A phenylalanine, its ring large beside the glycine and alanine that preceded it, sat in a loop of the target, cytochrome c-552 from Thermus thermophilus. A nanobody was varied against this protein, each design being made from and compared with the best so far, the incumbent. All structures and effects described here came from structure prediction, and real binding may differ.

Target sequence: QADGAKIYAQCAGCHQQNGQGIPGAFPPLAGHVAEILAKEGGREYLILVLLYGLQGQIEVKGMKYNGVMSSFAQLKDEEIAAVLNHIATAWGDAKKVKGFKPFTAEEVKKLRAKKLTPQQVLAERKKLGLK

Starting nanobody: ELQLVESGGGLVQAGGSLTVSCAASGFTIIDFIMGWSRQAPGKERELVAAITTDDSTGYADTVKGRFTISRDNAKNTLYLQMNSLKPEDTAMYYCAALDPKKPRRNYYGFQYWGQGTQVTVSG

The two are predicted to dock like this:
Amino acid sequence: QADGAKIYAQCAGCHQQNGQGIPGAFPPLAGHVAEILAKEGGREYLILVLLYGLQGQIEVKGMKYNGVMSSFAQLKDEEIAAVLNHIATAWGDAKKVKGFKPFTAEEVKKLRAKKLTPQQVLAERKKLGLK
Amino acid sequence: ELQLVESGGGLVQAGGSLTVSCAASGFTIIDFIMGWSRQAPGKERELVAAITTDDSTGYADTVKGRFTISRDNAKNTLYLQMNSLKPEDTAMYYCAALDPKKPRRNYYGFQYWGQGTQVTVSG
Repeated sequence: QADGAKIYAQCAGCHQQNGQGIPGAFPPLAGHVAEILAKEGGREYLILVLLYGLQGQIEVKGMKYNGVMSSFAQLKDEEIAAVLNHIATAWGDAKKVKGFKPFTAEEVKKLRAKKLTPQQVLAERKKLGLK
Repeated sequence: ELQLVESGGGLVQAGGSLTVSCAASGFTIIDFIMGWSRQAPGKERELVAAITTDDSTGYADTVKGRFTISRDNAKNTLYLQMNSLKPEDTAMYYCAALDPKKPRRNYYGFQYWGQGTQVTVSG
């Protein structure tokens, strides 16, 4: 059984245990995940970021970030779902989203077939109306 | 082989300044995201500063305005200038590196770490 909090420890070096990242260098997850989940297709986007990475300029809470988040495609589907569930719940983001349901390994499995580049993942973010 | 060796730690009075250094070998630091983390006794590691491959810098709120990360690419050396030091800044300071283009199997986030240099702030 996958433990999302333990898996998240691999991410905490950049995003910190409290999900705040390092403003200017690594974007926050806390609070931003709720903004993403409020968009149609936001769940799918979050899965794509972990599967394929993200490259290019984004804006989070008024700050620009221009870097690369590595792909975590080597994690199993259930592990990706578990860490996303940790990220969604650890800092209160899921409570801000009406009708939040846990991520599932099946959702991750469906999206592995897409085979996007990190630049294409940025395009998916833009389709959601995020900067 | 990739190595990170920190130096410059020591005892300093509250309100003082100190610079710690990290000499890198086996890779070119301009190609990596570089960072400084610290760990105080009984606490989790905290990333306090980072510098990206495009020279953007970021700082944790606990150190912003007091600490400056920089690098000398010719010397392949990362620096952390620490000003206005407080007893709460007492920690082992670690240099860290992340290759944004080569995620290692079963290891995500910062991939390489030094052994650390102790900074102790008294008063």

Residues were numbered sequentially along each chain, not by an antibody scheme, and belonged to the nanobody unless marked as the target's.

The starting nanobody could not be placed reliably on the target, so its residues had no assignable contacts. The first design made a swap in each binding loop: T28G in CDR1, S56D in CDR2 and F110Y in CDR3. It was predicted to weaken binding, and the placement stayed uncertain.

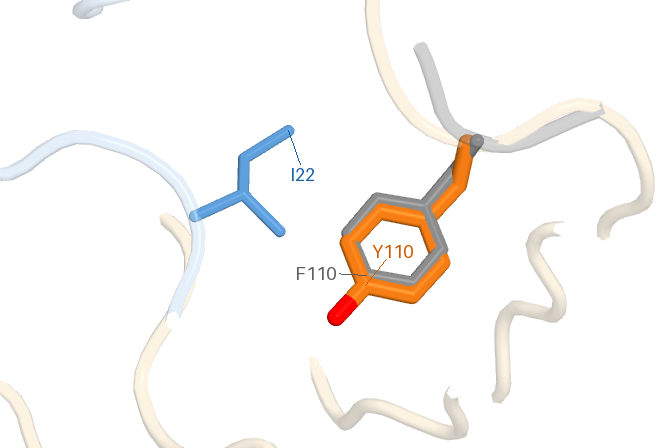
F110Y near target Ile22, with the old binder laid onto the new pose, the old side chain gray, the new one orange and the target blue. In every panel, a dashed line is a polar contact in that particular model; some don't hold up in repeat predictions, and the text doesn't count them.

D54S alone removed a CDR2 carboxylate with no known partner. Predicted binding weakened, and no dependable structure emerged to explain why.

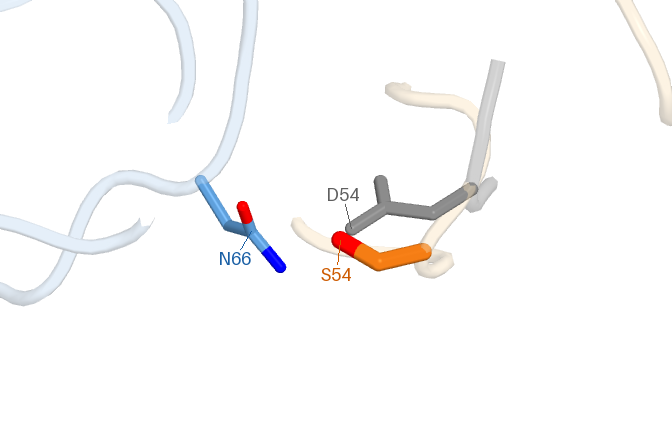
D54S beside target Asn66.

I33F and G58W added rings to CDR1 and CDR2, while Y108V took one from CDR3. This combination was also expected to weaken binding, with the interface still unresolved.

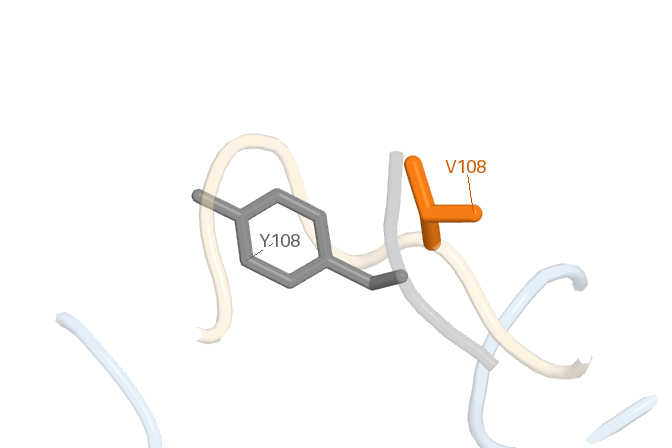
Y108V, with the old binder laid onto the new pose.

D54S returned alongside N106G and Y108R, which gave CDR3 flexibility and a positive charge. Modelled binding was weaker, and again no contacts could be trusted.

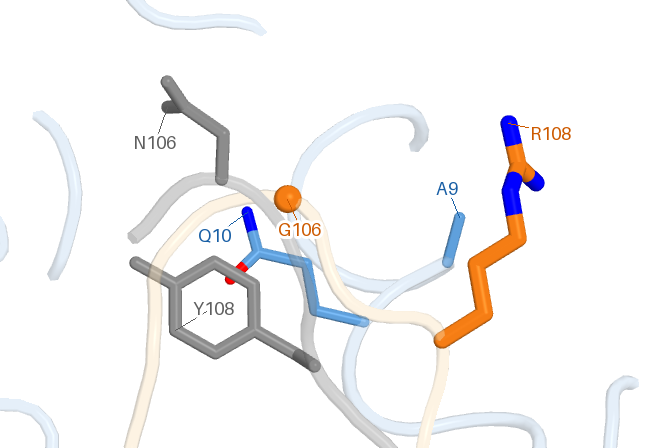
Y108R and N106G near target Ala9 and Gln10, with the binders overlaid.

R104P, R105G and N106K rewrote a stretch of the still unplaced CDR3. Together they were predicted to strengthen binding, and the design became the incumbent. A defined complex appeared, with Pro104 against target Ser70 and Phe72, and Gly105 and Lys106 grazing target Gln10. A rigid proline beside a pliant glycine may have let the loop turn to fit, though no swap could be credited alone.

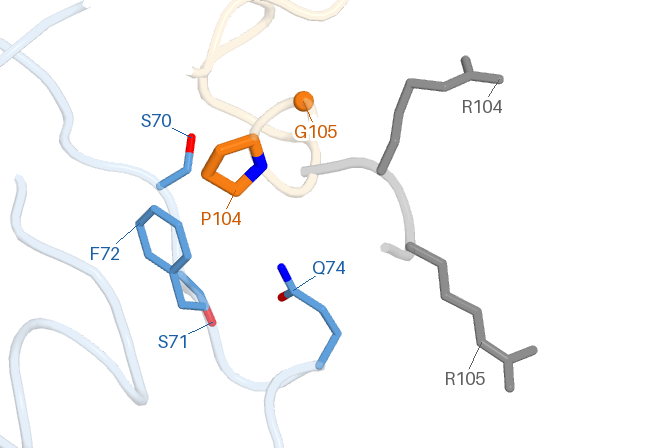
R104P and R105G near target Ser70, Ser71, Phe72 and Gln74, with the binders overlaid.

K101Y replaced a CDR3 lysine that had no lasting contact. The swap was predicted to strengthen binding and was carried forward. Tyr101 lay against target Val68 and hydrogen-bonded to target Gln55, suggesting that a ring with a polar tip suited this mixed surface better than a flexible, charged chain.

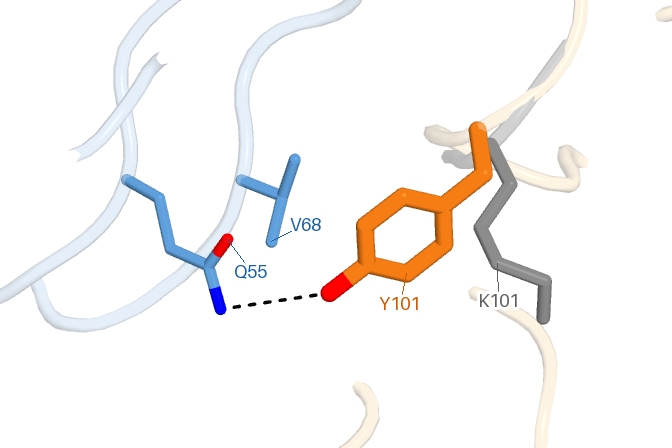
K101Y with target Gln55 and Val68.

The next design changed that tyrosine through Y101N, together with D54S and K106S, where the old residues brushed target Asn66 and Gln10, respectively. Predicted binding weakened greatly, and the nanobody lost its reliable placement. The missing ring probably contributed, but the swaps could not be separated.

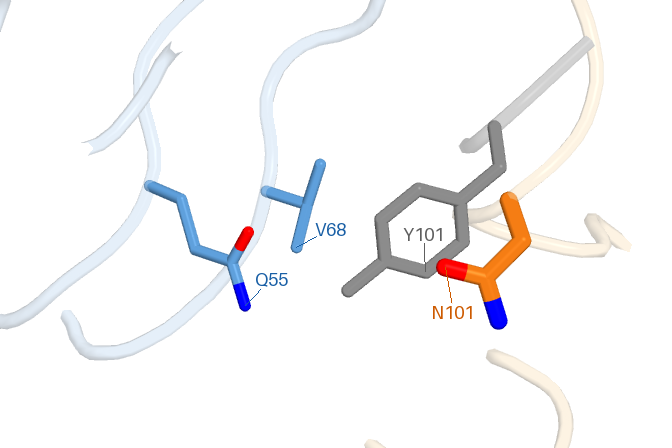
Y101N with target Gln55 and Val68.

T57W, L98G and P100Y came together. Thr57 in CDR2 had skimmed target Pro23 to Ala25, and Leu98 in CDR3 target Cys14 and Ser70. Pro100 had rested on target Val68, its backbone hydrogen-bonded to target Ser70. The design was predicted to weaken binding severely and gave no credible complex. Two large rings may have crowded the interface, or the loss of proline and gain of glycine loosened CDR3.

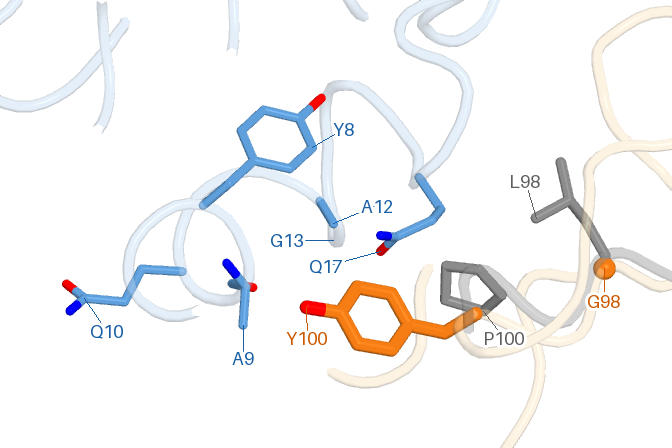
P100Y and L98G near target Tyr8, Ala9, Gln10 and Gly13, with the binders overlaid.

Y101N by itself removed the ring that met target Gln55 and Val68. Binding was predicted to weaken. Asn101 held no steady contact, and new hydrogen bonds, from Asp54 to target Asn66 and between the backbones of Tyr108 and target Ala9, did not compensate. Asparagine was probably too short to stand in for tyrosine.

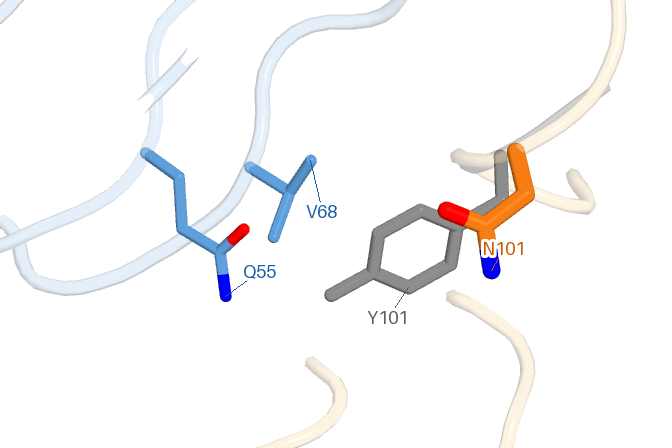
The lone Y101N swap with target Gln55 and Val68.

In CDR3, K102L replaced a lysine lightly touching target Ser70, and Y107R a tyrosine without a regular partner. The pair slightly weakened predicted binding. Backbone hydrogen bonds joined Leu102 to target Ser70 and Tyr108 to target Gly13, and Phe110 met target Phe26, while Pro104 lost its packing on target Ser70. These contacts did not readily explain the small decline.

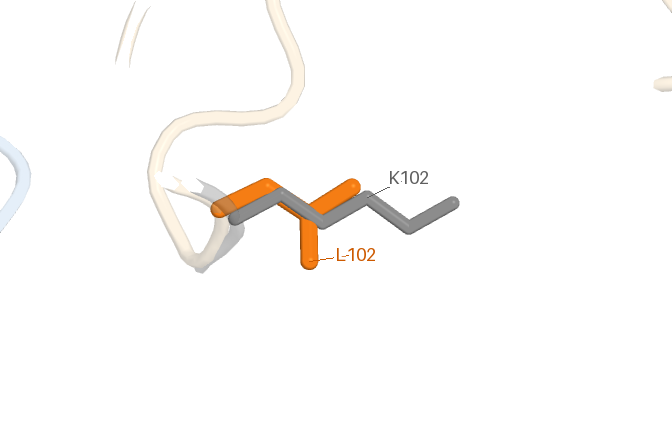
K102L, with no target residue near enough to draw.

K106N restored the original residue where lysine had grazed target Gln10. Predicted binding was essentially unchanged, and the incumbent stayed. Asparagine made the same glancing contact, and the backbones of Tyr108 and target Gly13 formed a hydrogen bond. The earlier CDR3 gain therefore probably owed more to positions 104 and 105.

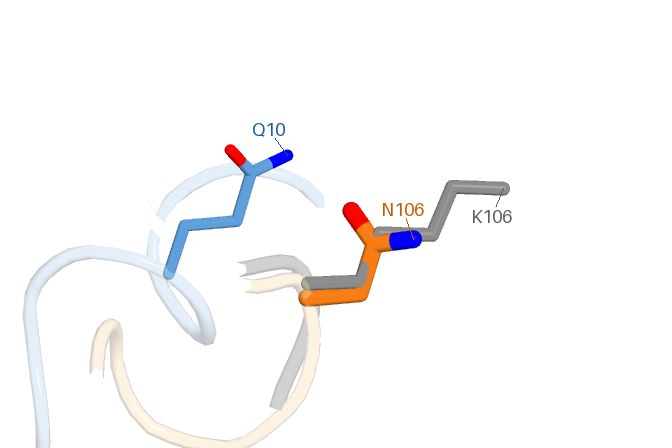
K106N beside target Gln10.

D55G stripped the side chain from a CDR2 aspartate that did not engage the target. Expected binding stayed about level, and the swap was not kept. Glycine found no partner either, consistent with a position outside the interface.

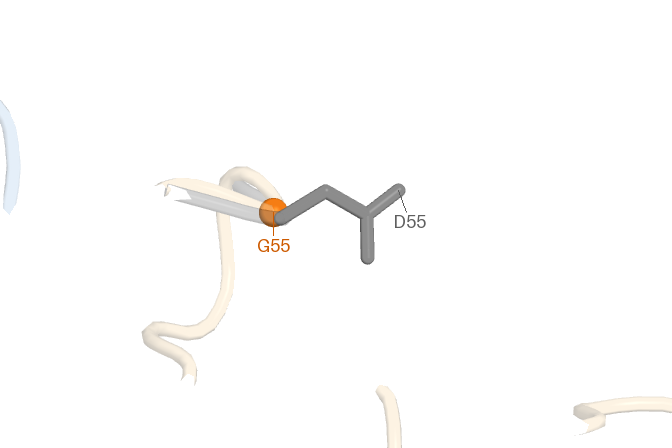
D55G, with no target residue near enough to draw.

I33W, T57L and P104Q involved all three loops. Ile33 had leaned on target Phe26, Thr57 had skimmed the residues just before it, and Pro104 had covered target Ser70 and Phe72. The design was predicted to weaken binding sharply. Trp33 spanned target Phe26, Asn66 and Gly67, Leu57 remained marginal, and the Gln104 backbone bonded to target Ser70. Despite further gains nearby, Ala50 came off target Phe26, and Pro100 lost its hold on target Val68 and Ser70. The new contacts seemed to have displaced more valuable ones.

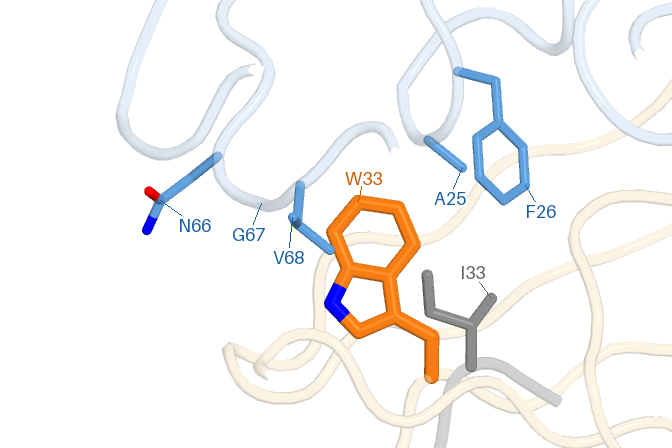
I33W among target Ala25, Phe26, Asn66, Gly67 and Val68.

P100L, P103R and P104R replaced the CDR3 prolines. Pro100 and Pro104 had packed along the target stretch from Val68 to Phe72, while Pro103 just reached target Ser71 and Gln74. Modelled binding became far weaker, and the nanobody shifted. Leu100 met target Gly67 and Val68, but Arg103 only brushed target Ser71 and Pro118, Arg104 had no stable partner, and Tyr101 lost its contacts. The prolines had probably held the loop in a shape that presented the tyrosine.

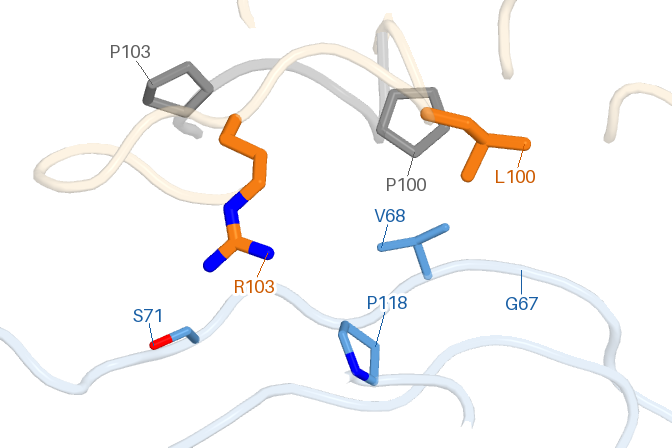
P100L and P103R with target Gly67, Val68, Ser71 and Pro118.

T52V and D54S in CDR2 were combined with Q111H in CDR3. Thr52 had rested on target Ala25, Asp54 had grazed target Asn66, and Gln111 had no persistent contact. The design was predicted to strengthen binding and became the incumbent. Val52 reached target Phe26 as well as Ala25, plausibly because a methyl suited that nonpolar patch better than a hydroxyl. Ser54 nestled against target Asn66 and hydrogen-bonded to its backbone, the Lys102 backbone bonded to target Ser70, and His111 stayed free. D54S had appeared only in losing designs before, so any benefit from it apparently depended on its surroundings.

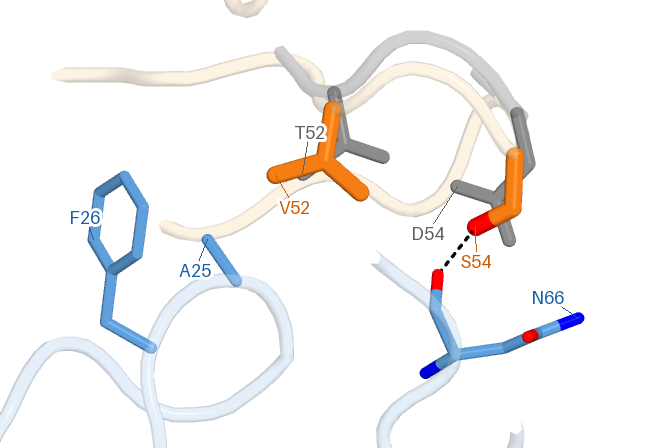
T52V and D54S with target Ala25, Phe26 and Asn66.

A50V enlarged a CDR2 alanine lying against target Phe26, and P103Q replaced the proline bordering target Ser71 and Gln74. A large weakening of binding was predicted. Val50 contacted target Ile22 and Phe26, Gln103 lay against target Gln74, and hydrogen bonds formed elsewhere, but Val52 and the framework residue Leu47 both lost target Phe26. The branched valine may have wedged its neighbours away, although the lost proline could also have been responsible.

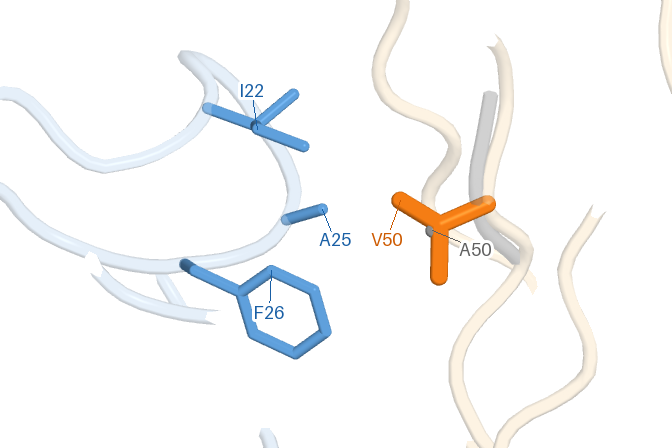
A50V with target Ile22, Ala25 and Phe26.

G105S and Y107R changed two CDR3 residues that had no steady contact in the incumbent. They were predicted to strengthen binding, and both were kept. Ser105 only brushed target Gln10 and Arg107 remained unengaged, but target Gln10 now bonded to the Pro104 backbone and packed with Lys106, while Ser56 bonded to the backbone of target Gly24. In exchange, Val52 left target Phe26, and target Ser70 lost its bond with Pro100 and its packing with Pro104. The benefit was probably indirect, arising from a resettled loop.

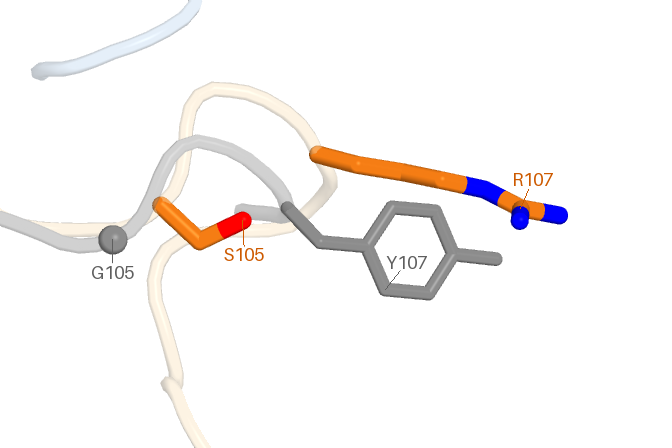
G105S and Y107R, with no target residue near enough to draw.

V52N and S54N put amides where valine had lain on target Ala25 and serine had bonded to target Asn66. The pair was predicted to weaken binding greatly. Both asparagines made only faint contacts, Ile33 lost target Phe26, Ser56 lost target Gly24, and Tyr101 lost target Val68. Fresh packing by Leu98, Pro104 and Phe110 did not make up for this. The amides likely fitted poorly where CDR2 approached the target closely.

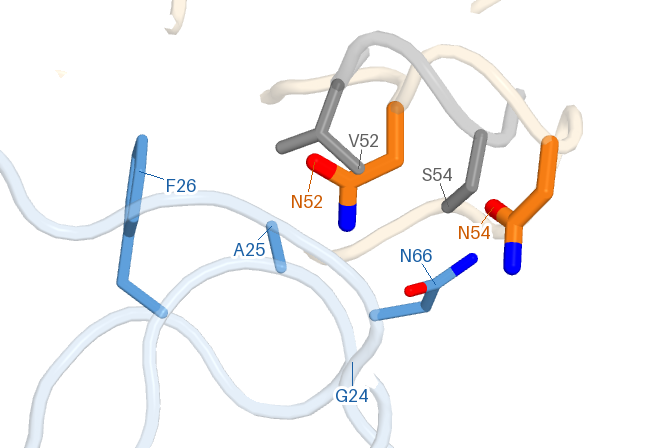
V52N and S54N with target Gly24, Ala25, Phe26 and Asn66.

The best design overall thus carried T52V, D54S, K101Y, R104P, R105S, N106K, Y107R and Q111H. Its interface was confidently modelled, and its predicted binding was far stronger than that of the starting nanobody.

Final nanobody: ELQLVESGGGLVQAGGSLTVSCAASGFTIIDFIMGWSRQAPGKERELVAAIVTSDSTGYADTVKGRFTISRDNAKNTLYLQMNSLKPEDTAMYYCAALDPYKPPSKRYGFHYWGQGTQVTVSG

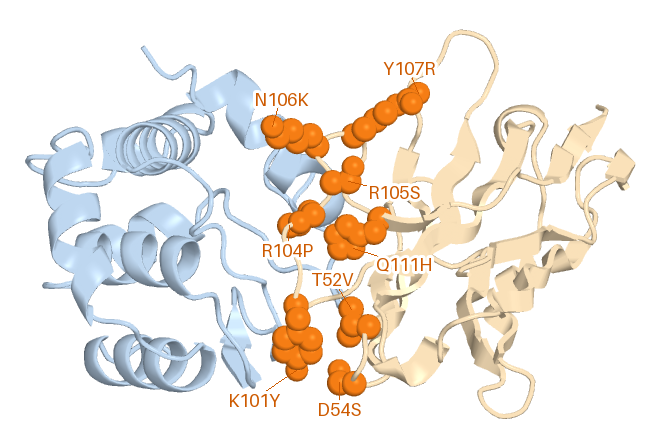
The final complex, with the target pale blue, the binder pale orange and side chains that differ from the start as orange spheres.

The predictions favored a binder that surrounded target Phe26 and its neighbours with modest nonpolar side chains: Ile33 and Leu47 on the ring, Val52 on target Ala25, and a small alanine kept at position 50. Beside them, serines at 54 and 56 supplied short polar groups for the target backbone at Asn66 and Gly24. In CDR3 the preference was for tyrosine at 101 over target Val68, with prolines at 100, 103 and 104 lying on target Val68, Gln74 and Phe72, respectively. The backbones of Lys102 and Pro104 bonded to target Ser70 and Gln10, and Lys106 lay against the latter, although positions 106 and 55 had each tolerated a swap. The predictions argued against asparagine at 101 and, on the evidence of combined swaps only, against replacing the prolines, adding bulk at 33, 50 or 57, or placing amides at 52 and 54. New contacts tended not to pay when they displaced the existing packing on target Phe26 and Val68.